Engineer: The target is S-adenosylmethionine decarboxylase proenzyme, with this sequence: MAKTLGLHILADLYGVDADKIDRVEDIRELLEGAVKYANLTKISSHYYQFQPHGATGVVLLAESHISIHTWPEHGLATVDVYTCGDPSKAYRAMDYIITQLNPKRIDKQVHERGIVEEESNQSEAEKLRSILLQV

The starting minibinder is: SSEERDREQERTFRLLHREVMRAATNPGTPPSTVESALDQLSRAVDRVENERLMRRLWSEYFDVFEEVQEIAERQAAEAAAQ

The predicted pose of the binder on its target:
């Protein structure tokens, strides 16, 4: 049986009011709120203010990360939430961000990362290979 | 059983989804009431224990959020045209 070690939730948020996403101060408040709302444990964060507007924010969490990039001139924010832990917390954080930014359109994707075989059984491919190599 | 729990949690989602749509499509509904209904829907998804079901319902919730925004924009445009 295969299992997934990580989940990557991506959202492109369109139609976001420019004044919500043009300054680092607003983005910091947004991500700190998301961390609190989702009951995540922040390790560190880093923010960058673009000129004349727009921001990047990254938060490293105990078992995940959150990042955001904004283009106020396009009303666009792109948000990444990656988790190696509890997927429900990742969705909760994304829900907070989406609710605060109030986008008109949401393009979302979810990707499983780090697919590995469970230790208790051989994979079907390993079992077949073993059979085919017997003399 | 976990199957009964999953069916009940999905049934709760469907009931709350209908309440969101009823509130959102009624032009007389205060925006705060629609926001509260959406919050109740997301909290119901947050309580889902089966991961596959939870992920599916989150996806549906975000689709509902987007639809509510579209409805609100249409209603505002209609009101401005009167």
């Amino acid at each position: 049986m295969a299992k997934t070690l990580g989940l990557h939730i991506l959202a492109d948020l369109y139609g976001v009011d420019a004044d919500k996403i043009d300054r680092v101060e607003d983005i910091r408040e947004l991500l700190e709120g998301a961390v609190k709302y989702a009951n995540l444990t922040k390790i560190s964060s880093h923010y960058y203010q673009f000129q004349p507007h727009g921001a990047t924010g990254v938060v490293l969490l105990a078992e995940s990360h959150i990042s955001i990039h904004t283009w106020p001139e396009h009303g666009l924010a792109t948000v990444d939430v990656y988790t190696c832990g509890d997927p429900s917390k990742a969705y909760r954080a994304m829900d907070y961000i989406i609710t605060q930014l109030n986008p008109k359109r949401i393009d979302k994707q979810v990707h499983e990362r780090g697919i590995v075989e469970e230790e208790s059984n051989q994979s079907e491919a390993e079992k077949l290979r073993s059979i085919l190599l017997q003399v | 059983s976990s199957e009964e729990r999953d069916r009940e949690q999905e049934r709760t989602f469907r009931l709350l989804h209908r309440e969101v749509m009823r509130a959102a499509t009624n032009p007389g509904t205060p925006p705060s009431t629609v926001e509260s209904a959406l919050d109740q829907l997301s909290r119901a998804v947050d309580r889902v224990e089966n991961e596959r079901l939870m992920r599916r319902l989150w996806s549906e919730y975000f689709d509902v959020f987007e639809e509510v925004q579209e409805i609100a924009e249409r209603q505002a445009a209609e009101a401005a045209a009167q």

Analyst: All structures and outcomes here are inferred from computer predictions, not measured.

Engineer: What does Met54→Ser/Trp58→Val do to the binder?

Analyst: It is predicted to be strongly deleterious. On the binder's third helix, Met54 covers target Pro87, Ser88 and Tyr91, and Trp58 lies against target Tyr91 and Asp95. With both shortened, no reliable pose emerges, probably because too little nonpolar surface remains.

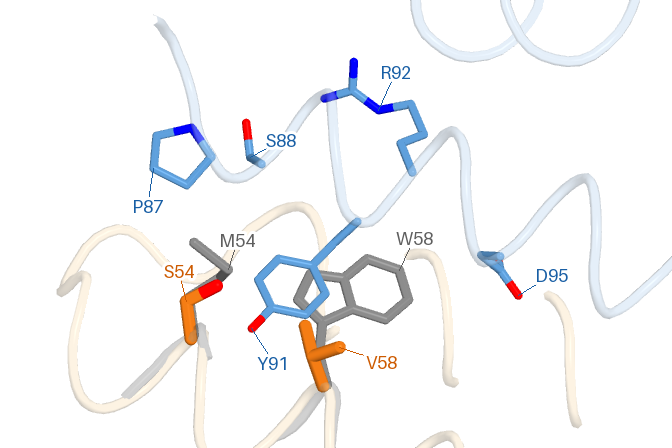
Met54→Ser/Trp58→Val overlaid on the earlier pose near target Pro87, Tyr91 and Asp95, with old side chains gray, new ones orange and target residues blue. Here and below, any dashes link polar atoms that lie close in one sampled model; the text counts only contacts that most of the models share.

Engineer: And Glu66→Lys/Glu73→Lys?

Analyst: Predicted binding is much weaker, with no dependable pose. Glu66 rests on target Arg105 and hydrogen-bonds to the target's Ile106 backbone, while Glu73 forms a salt bridge with target Lys104. Lysines may be repelled by this basic strand.

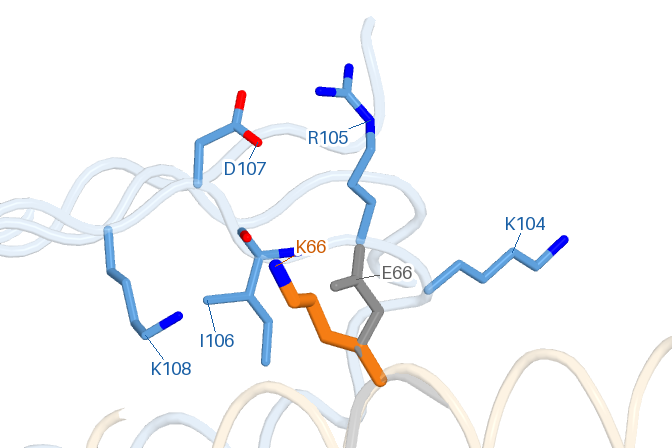
Glu66→Lys overlaid on the earlier pose beside target Arg105 and Ile106.

Engineer: How about Phe62→Tyr/Glu73→Asp?

Analyst: That is predicted to be deleterious. Phe62 nestles among target Met94, Asp95, Ile98 and Lys108, but tyrosine keeps only the last two, perhaps because its hydroxyl fits poorly. Asp73 preserves the bridge to target Lys104, while binder Asp63 loses its bridge to target Lys108.

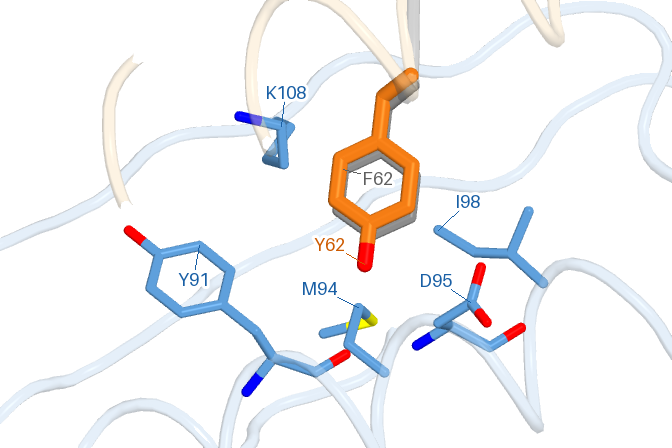
Phe62→Tyr among target Met94, Asp95, Ile98 and Lys108.

Engineer: What about Arg55→Met/Phe65→Tyr?

Analyst: The pair is predicted to be neutral, so the starting design remains the incumbent. Met55 keeps contact with target Tyr91 but gives up target Leu7 and the salt bridge to target Glu112. Tyr65 holds target Ile98 and trades its other packing for a hydrogen bond to target Asn102.

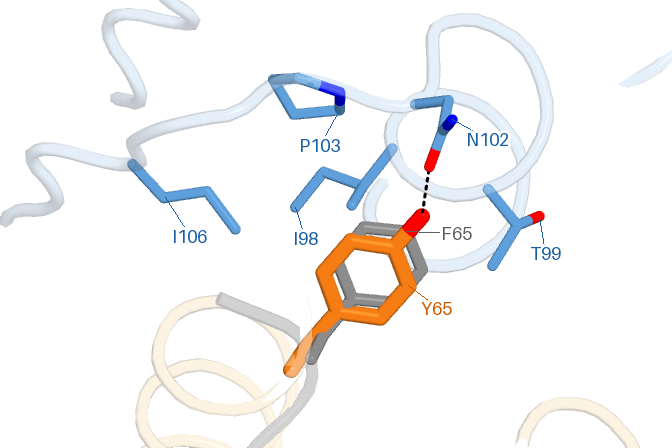
Phe65→Tyr near target Ile98, Thr99, Asn102 and Pro103.

Engineer: And Glu35→Arg/Arg55→Met?

Analyst: This variant is predicted to bind more tightly and becomes the incumbent. Met55 lies against target Leu7, Tyr91 and Glu112, and binder Arg52 takes over the bridge to that glutamate. Arg35, on the second helix, only grazes target Thr99. The rearrangement around Met55 may explain the gain, though neither substitution is isolated.

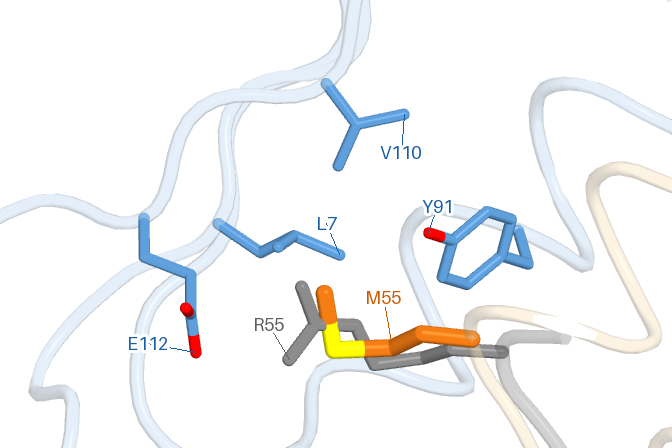
Arg55→Met beside target Leu7, Tyr91 and Glu112.

Engineer: From there, what does Phe62→Tyr/Glu73→Val do?

Analyst: It is predicted to be highly deleterious, leaving no trustworthy pose. Valine cannot bridge to target Lys104, and tyrosine brings a hydroxyl to the largely nonpolar site around target Met94 and Ile98. Either could matter.

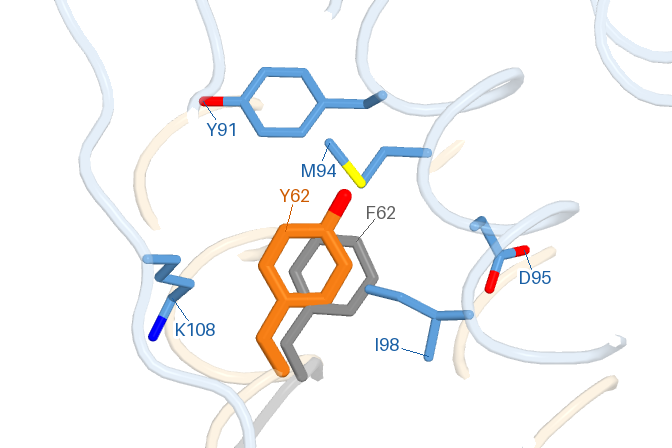
Phe62→Tyr near target Tyr91, Met94 and Ile98.

Engineer: How does Phe65→Leu/Glu66→Tyr fare?

Analyst: It is predicted to bind far more weakly, and its placement is uncertain. Leucine may cover less of target Ile98, Thr99 and Pro103 than the ring does, while tyrosine removes the acid beside target Arg105.

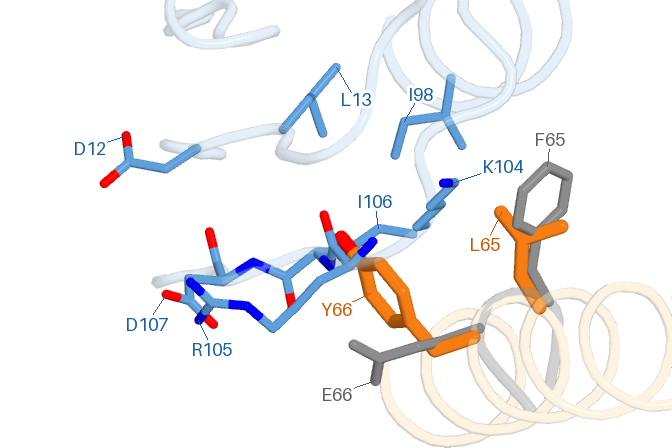
Phe65→Leu/Glu66→Tyr overlaid on the earlier pose near target Ile98, Arg105 and Ile106.

Engineer: And Phe62→Tyr/Phe65→Trp?

Analyst: The predicted effect is strongly deleterious. Tyr62 lets go of target Met94 and Asp95. Trp65 loses target Thr99, though it reaches target Asn102 and hydrogen-bonds to the target's Pro103 backbone. The larger rings may crowd their sites.

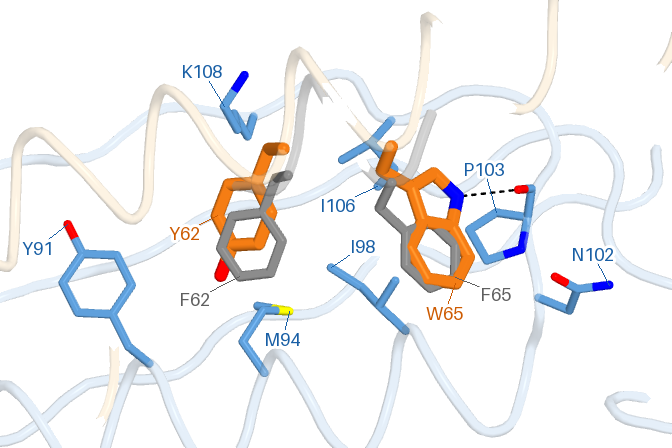
Phe62→Tyr/Phe65→Trp near target Met94, Ile98 and Pro103.

Engineer: What about Ser59→Asn/Glu70→Gln?

Analyst: Those are predicted to be beneficial and are carried forward. Ser59 hardly reaches target Lys108, whereas the longer asparagine settles against it. Gln70 brushes target Lys104, where the glutamate has no steady partner. Both amides may help fill out the interface's polar edge.

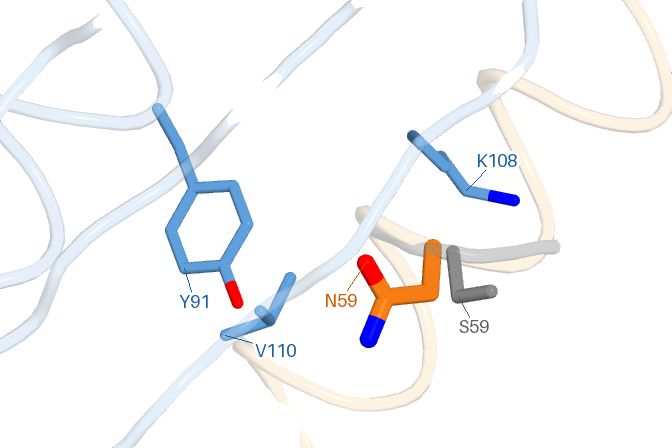
Ser59→Asn beside target Lys108.

Engineer: What happens with Arg35→Glu/Met55→Arg?

Analyst: This reversal is predicted to weaken binding. Arg55 regains the bridge to target Glu112, but binder Arg52 loses it, and neither residue at binder position 35 has a steady contact. Methionine may suit position 55 because it covers target Tyr91 without competing for the glutamate.

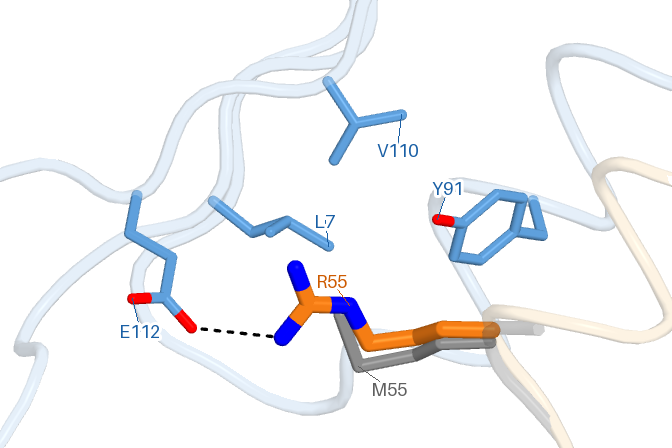
Met55→Arg near target Leu7, Tyr91 and Glu112.

Engineer: And Met54→Ile/Asn59→Arg?

Analyst: Much weaker binding is predicted, without a convincing pose. Branched isoleucine may fit target Pro87, Ser88 and Tyr91 less well than flexible methionine, and arginine brings a like charge toward target Lys108.

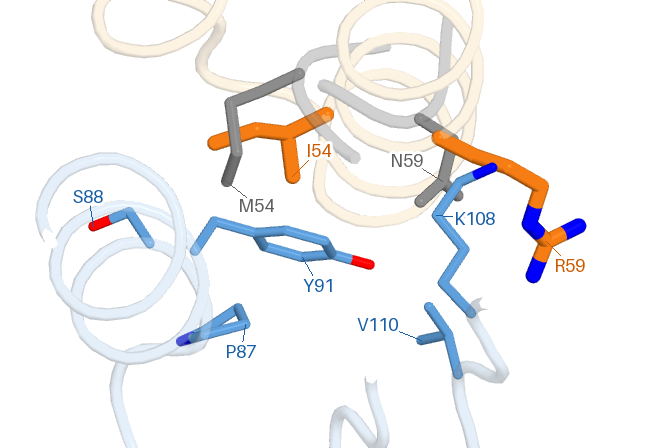
Met54→Ile/Asn59→Arg near target Pro87, Tyr91 and Lys108.

Engineer: How about Arg35→Pro/Tyr61→Met?

Analyst: The pair is predicted to be severely deleterious, and no clear pose forms. Methionine cannot replace the hydrogen bond from Tyr61 to target Asp95. Arg35 has no lasting target contact, but proline could distort the binder's second helix.

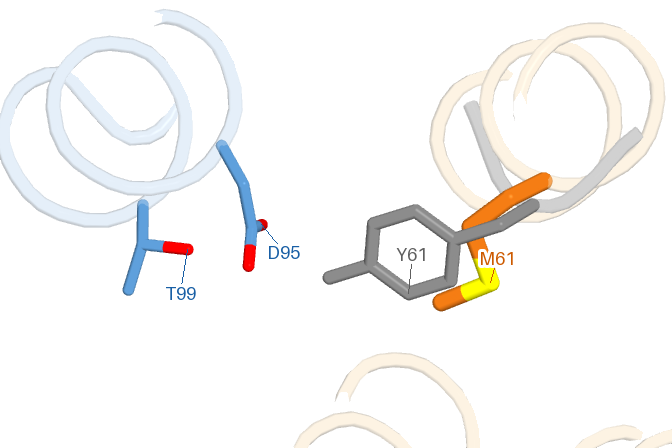
Tyr61→Met overlaid on the earlier pose beside target Asp95 and Thr99.

Engineer: What does Trp58→Leu/Glu73→Ala do?

Analyst: It is predicted to bind much more weakly, with no settled pose. Leucine offers target Tyr91 and Asp95 less surface than tryptophan's broad ring, and alanine removes most of the side chain lying against target Lys104.

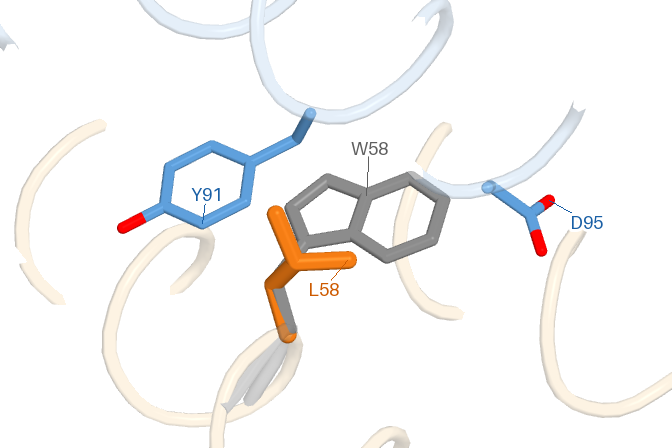
Trp58→Leu overlaid on the earlier pose beside target Tyr91 and Asp95.

Engineer: And Arg43→Ile/Arg52→His?

Analyst: That is predicted to be strongly deleterious, and the binder finds no reliable position. In the incumbent, Arg43 on the second helix hydrogen-bonds to target Tyr37 and bridges to target Asp95, while Arg52 pairs with target Glu112. Isoleucine and the shorter, mostly uncharged histidine probably cannot sustain those links.

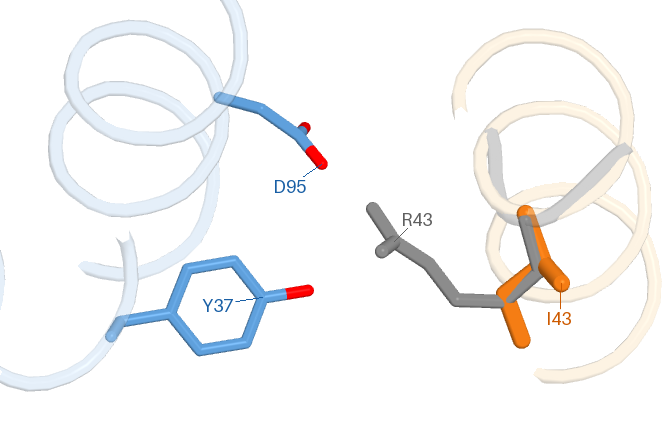
Arg43→Ile overlaid on the earlier pose near target Tyr37 and Asp95.

Engineer: What about Arg43→Tyr/Asp46→Asn?

Analyst: Predicted binding is far weaker, and the pose changes. The bridges from Arg43 to target Asp95 and from Asp46 to target Arg92 disappear. Tyr43 instead meets target His69 and Thr78, and Asn46 meets target His8, His65, Ser67 and Asp80. The original charges may help position the binder.

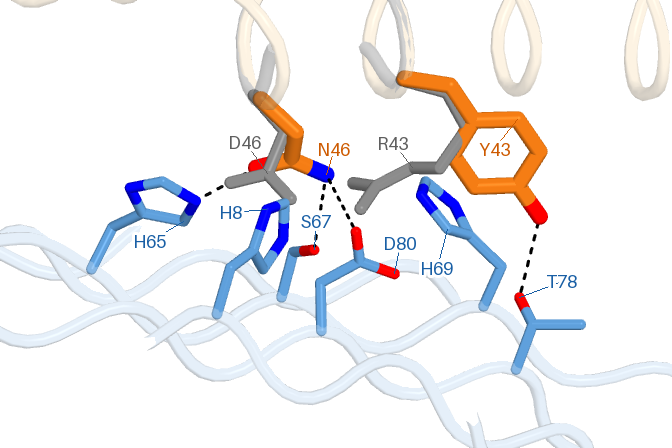
Arg43→Tyr/Asp46→Asn near target His65, His69, Thr78 and Asp80, with the old binder overlaid on the new pose.

Engineer: How does Glu51→Val/Phe65→Tyr fare?

Analyst: It is predicted to be highly deleterious, with no credible pose. Glu51 leans on target Pro87, which valine, shorter and less suited to helices, may miss. Tyr65, facing target Ile98, belongs to an earlier neutral pair, so suspicion falls on valine, although the background differs.

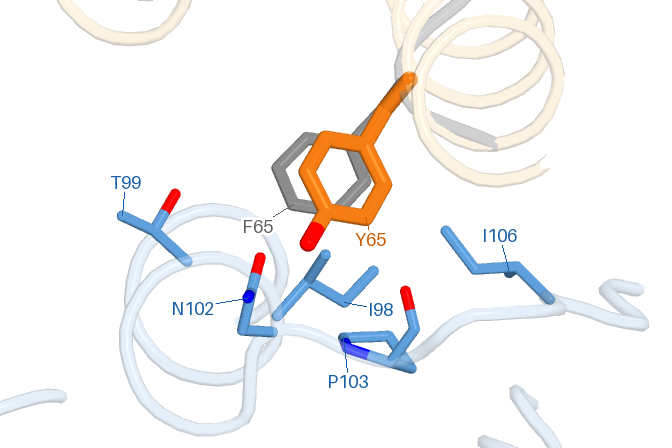
Phe65→Tyr overlaid on the earlier pose near target Ile98, Thr99 and Pro103.

Engineer: And Arg35→Ser/Glu66→Thr?

Analyst: The variant is predicted to bind far more weakly. Threonine keeps the contacts with target Arg105 and Ile106 and even removes a like charge near target Asp107, while binder position 35 stays unengaged. Binder Tyr61 and Phe65 lose some packing, but the contacts do not explain so large a drop.

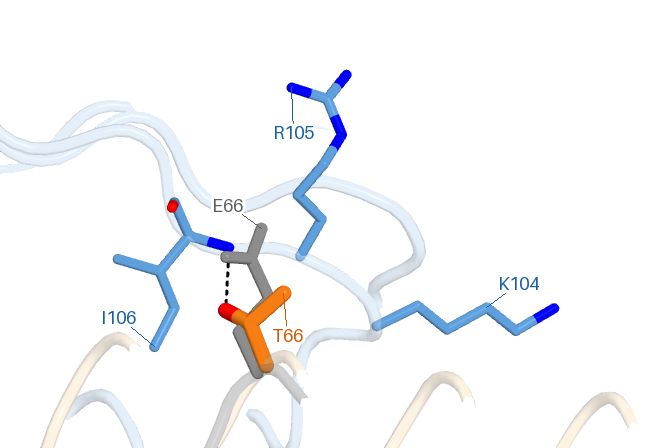
Glu66→Thr beside target Arg105 and Ile106.

Engineer: What about Gln69→Asn/Glu73→Ala?

Analyst: This pair is predicted to be beneficial and joins the incumbent. The shorter Asn69 keeps the hydrogen bond to target Asn102 and adds one to the target's Pro103 backbone, plausibly securing that loop. Ala73 only skims target Lys104. Since alanine is tolerated here, the earlier loss with Trp58→Leu/Glu73→Ala probably comes from the leucine.

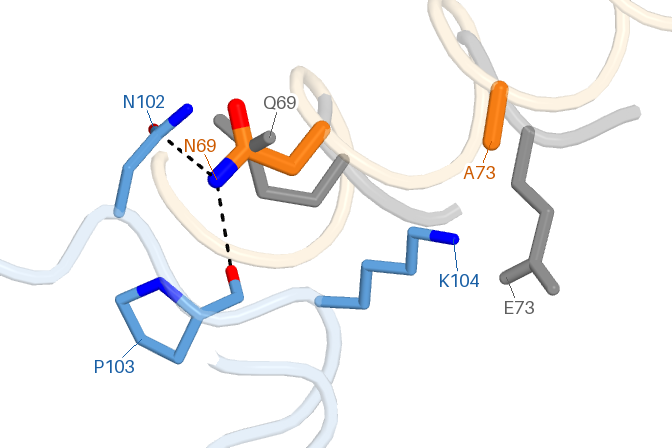
Gln69→Asn/Glu73→Ala near target Asn102, Pro103 and Lys104.

Engineer: And Glu66→Arg/Gln70→Phe?

Analyst: It is predicted to be strongly deleterious. Arg66 loses target Arg105 and the hydrogen bond to the target's Ile106 backbone, possibly through charge repulsion. Phe70 cannot replace the bond Gln70 now makes to the target's Lys104 backbone. Binder Asn59 and Asp63 also release target Lys108.

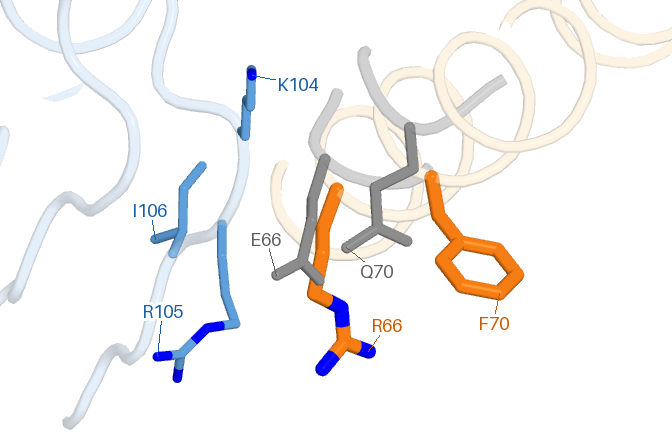
Glu66→Arg/Gln70→Phe beside target Lys104, Arg105 and Ile106.

Engineer: Which design comes out best?

Analyst: The one carrying Glu35→Arg/Arg55→Met/Ser59→Asn/Gln69→Asn/Glu70→Gln/Glu73→Ala, which has a confidently modelled interface and is predicted to bind far more tightly than the start. Its sequence is: SSEERDREQERTFRLLHREVMRAATNPGTPPSTVRSALDQLSRAVDRVENERLMMRLWNEYFDVFEEVNQIAARQAAEAAAQ

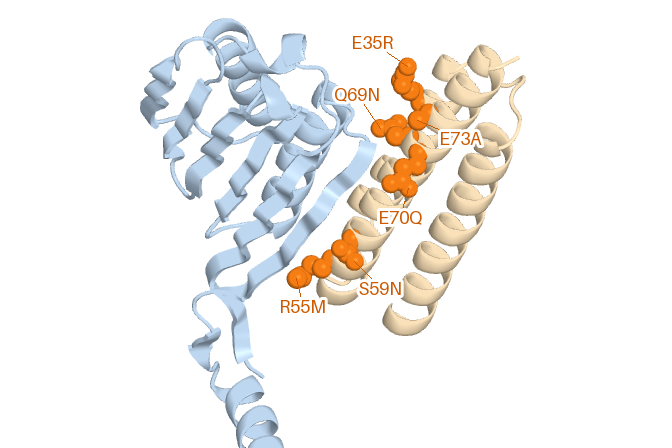
The whole final complex, with the target pale blue, the binder pale orange and side chains that differ from the start as orange spheres.

Engineer: What does this target want from a binder?

Analyst: The predictions favor a nonpolar helical face of binder Met54, Met55, Trp58, Phe62 and Phe65, covering the target helix from Pro87 to Thr99, with binder Tyr61 hydrogen-bonding to target Asp95. Around it they favor complementary charges: binder Asp46, Arg52 and Asp63 against target Arg92, Glu112 and Lys108, respectively, with binder Arg43 retained. At the edge, they favor binder Glu66 against the target's Ile106 backbone and amides at binder positions 59, 69 and 70, while position 73 needs no acid.

Because the substitutions come in pairs, individual blame is tentative. Still, the predictions argue against shrinking binder position 54 or 58, tyrosine at 62, proline in the second helix, removing the charges at 43, 46 and 52, and replacing Glu66, especially with a positive charge facing the target's basic strand.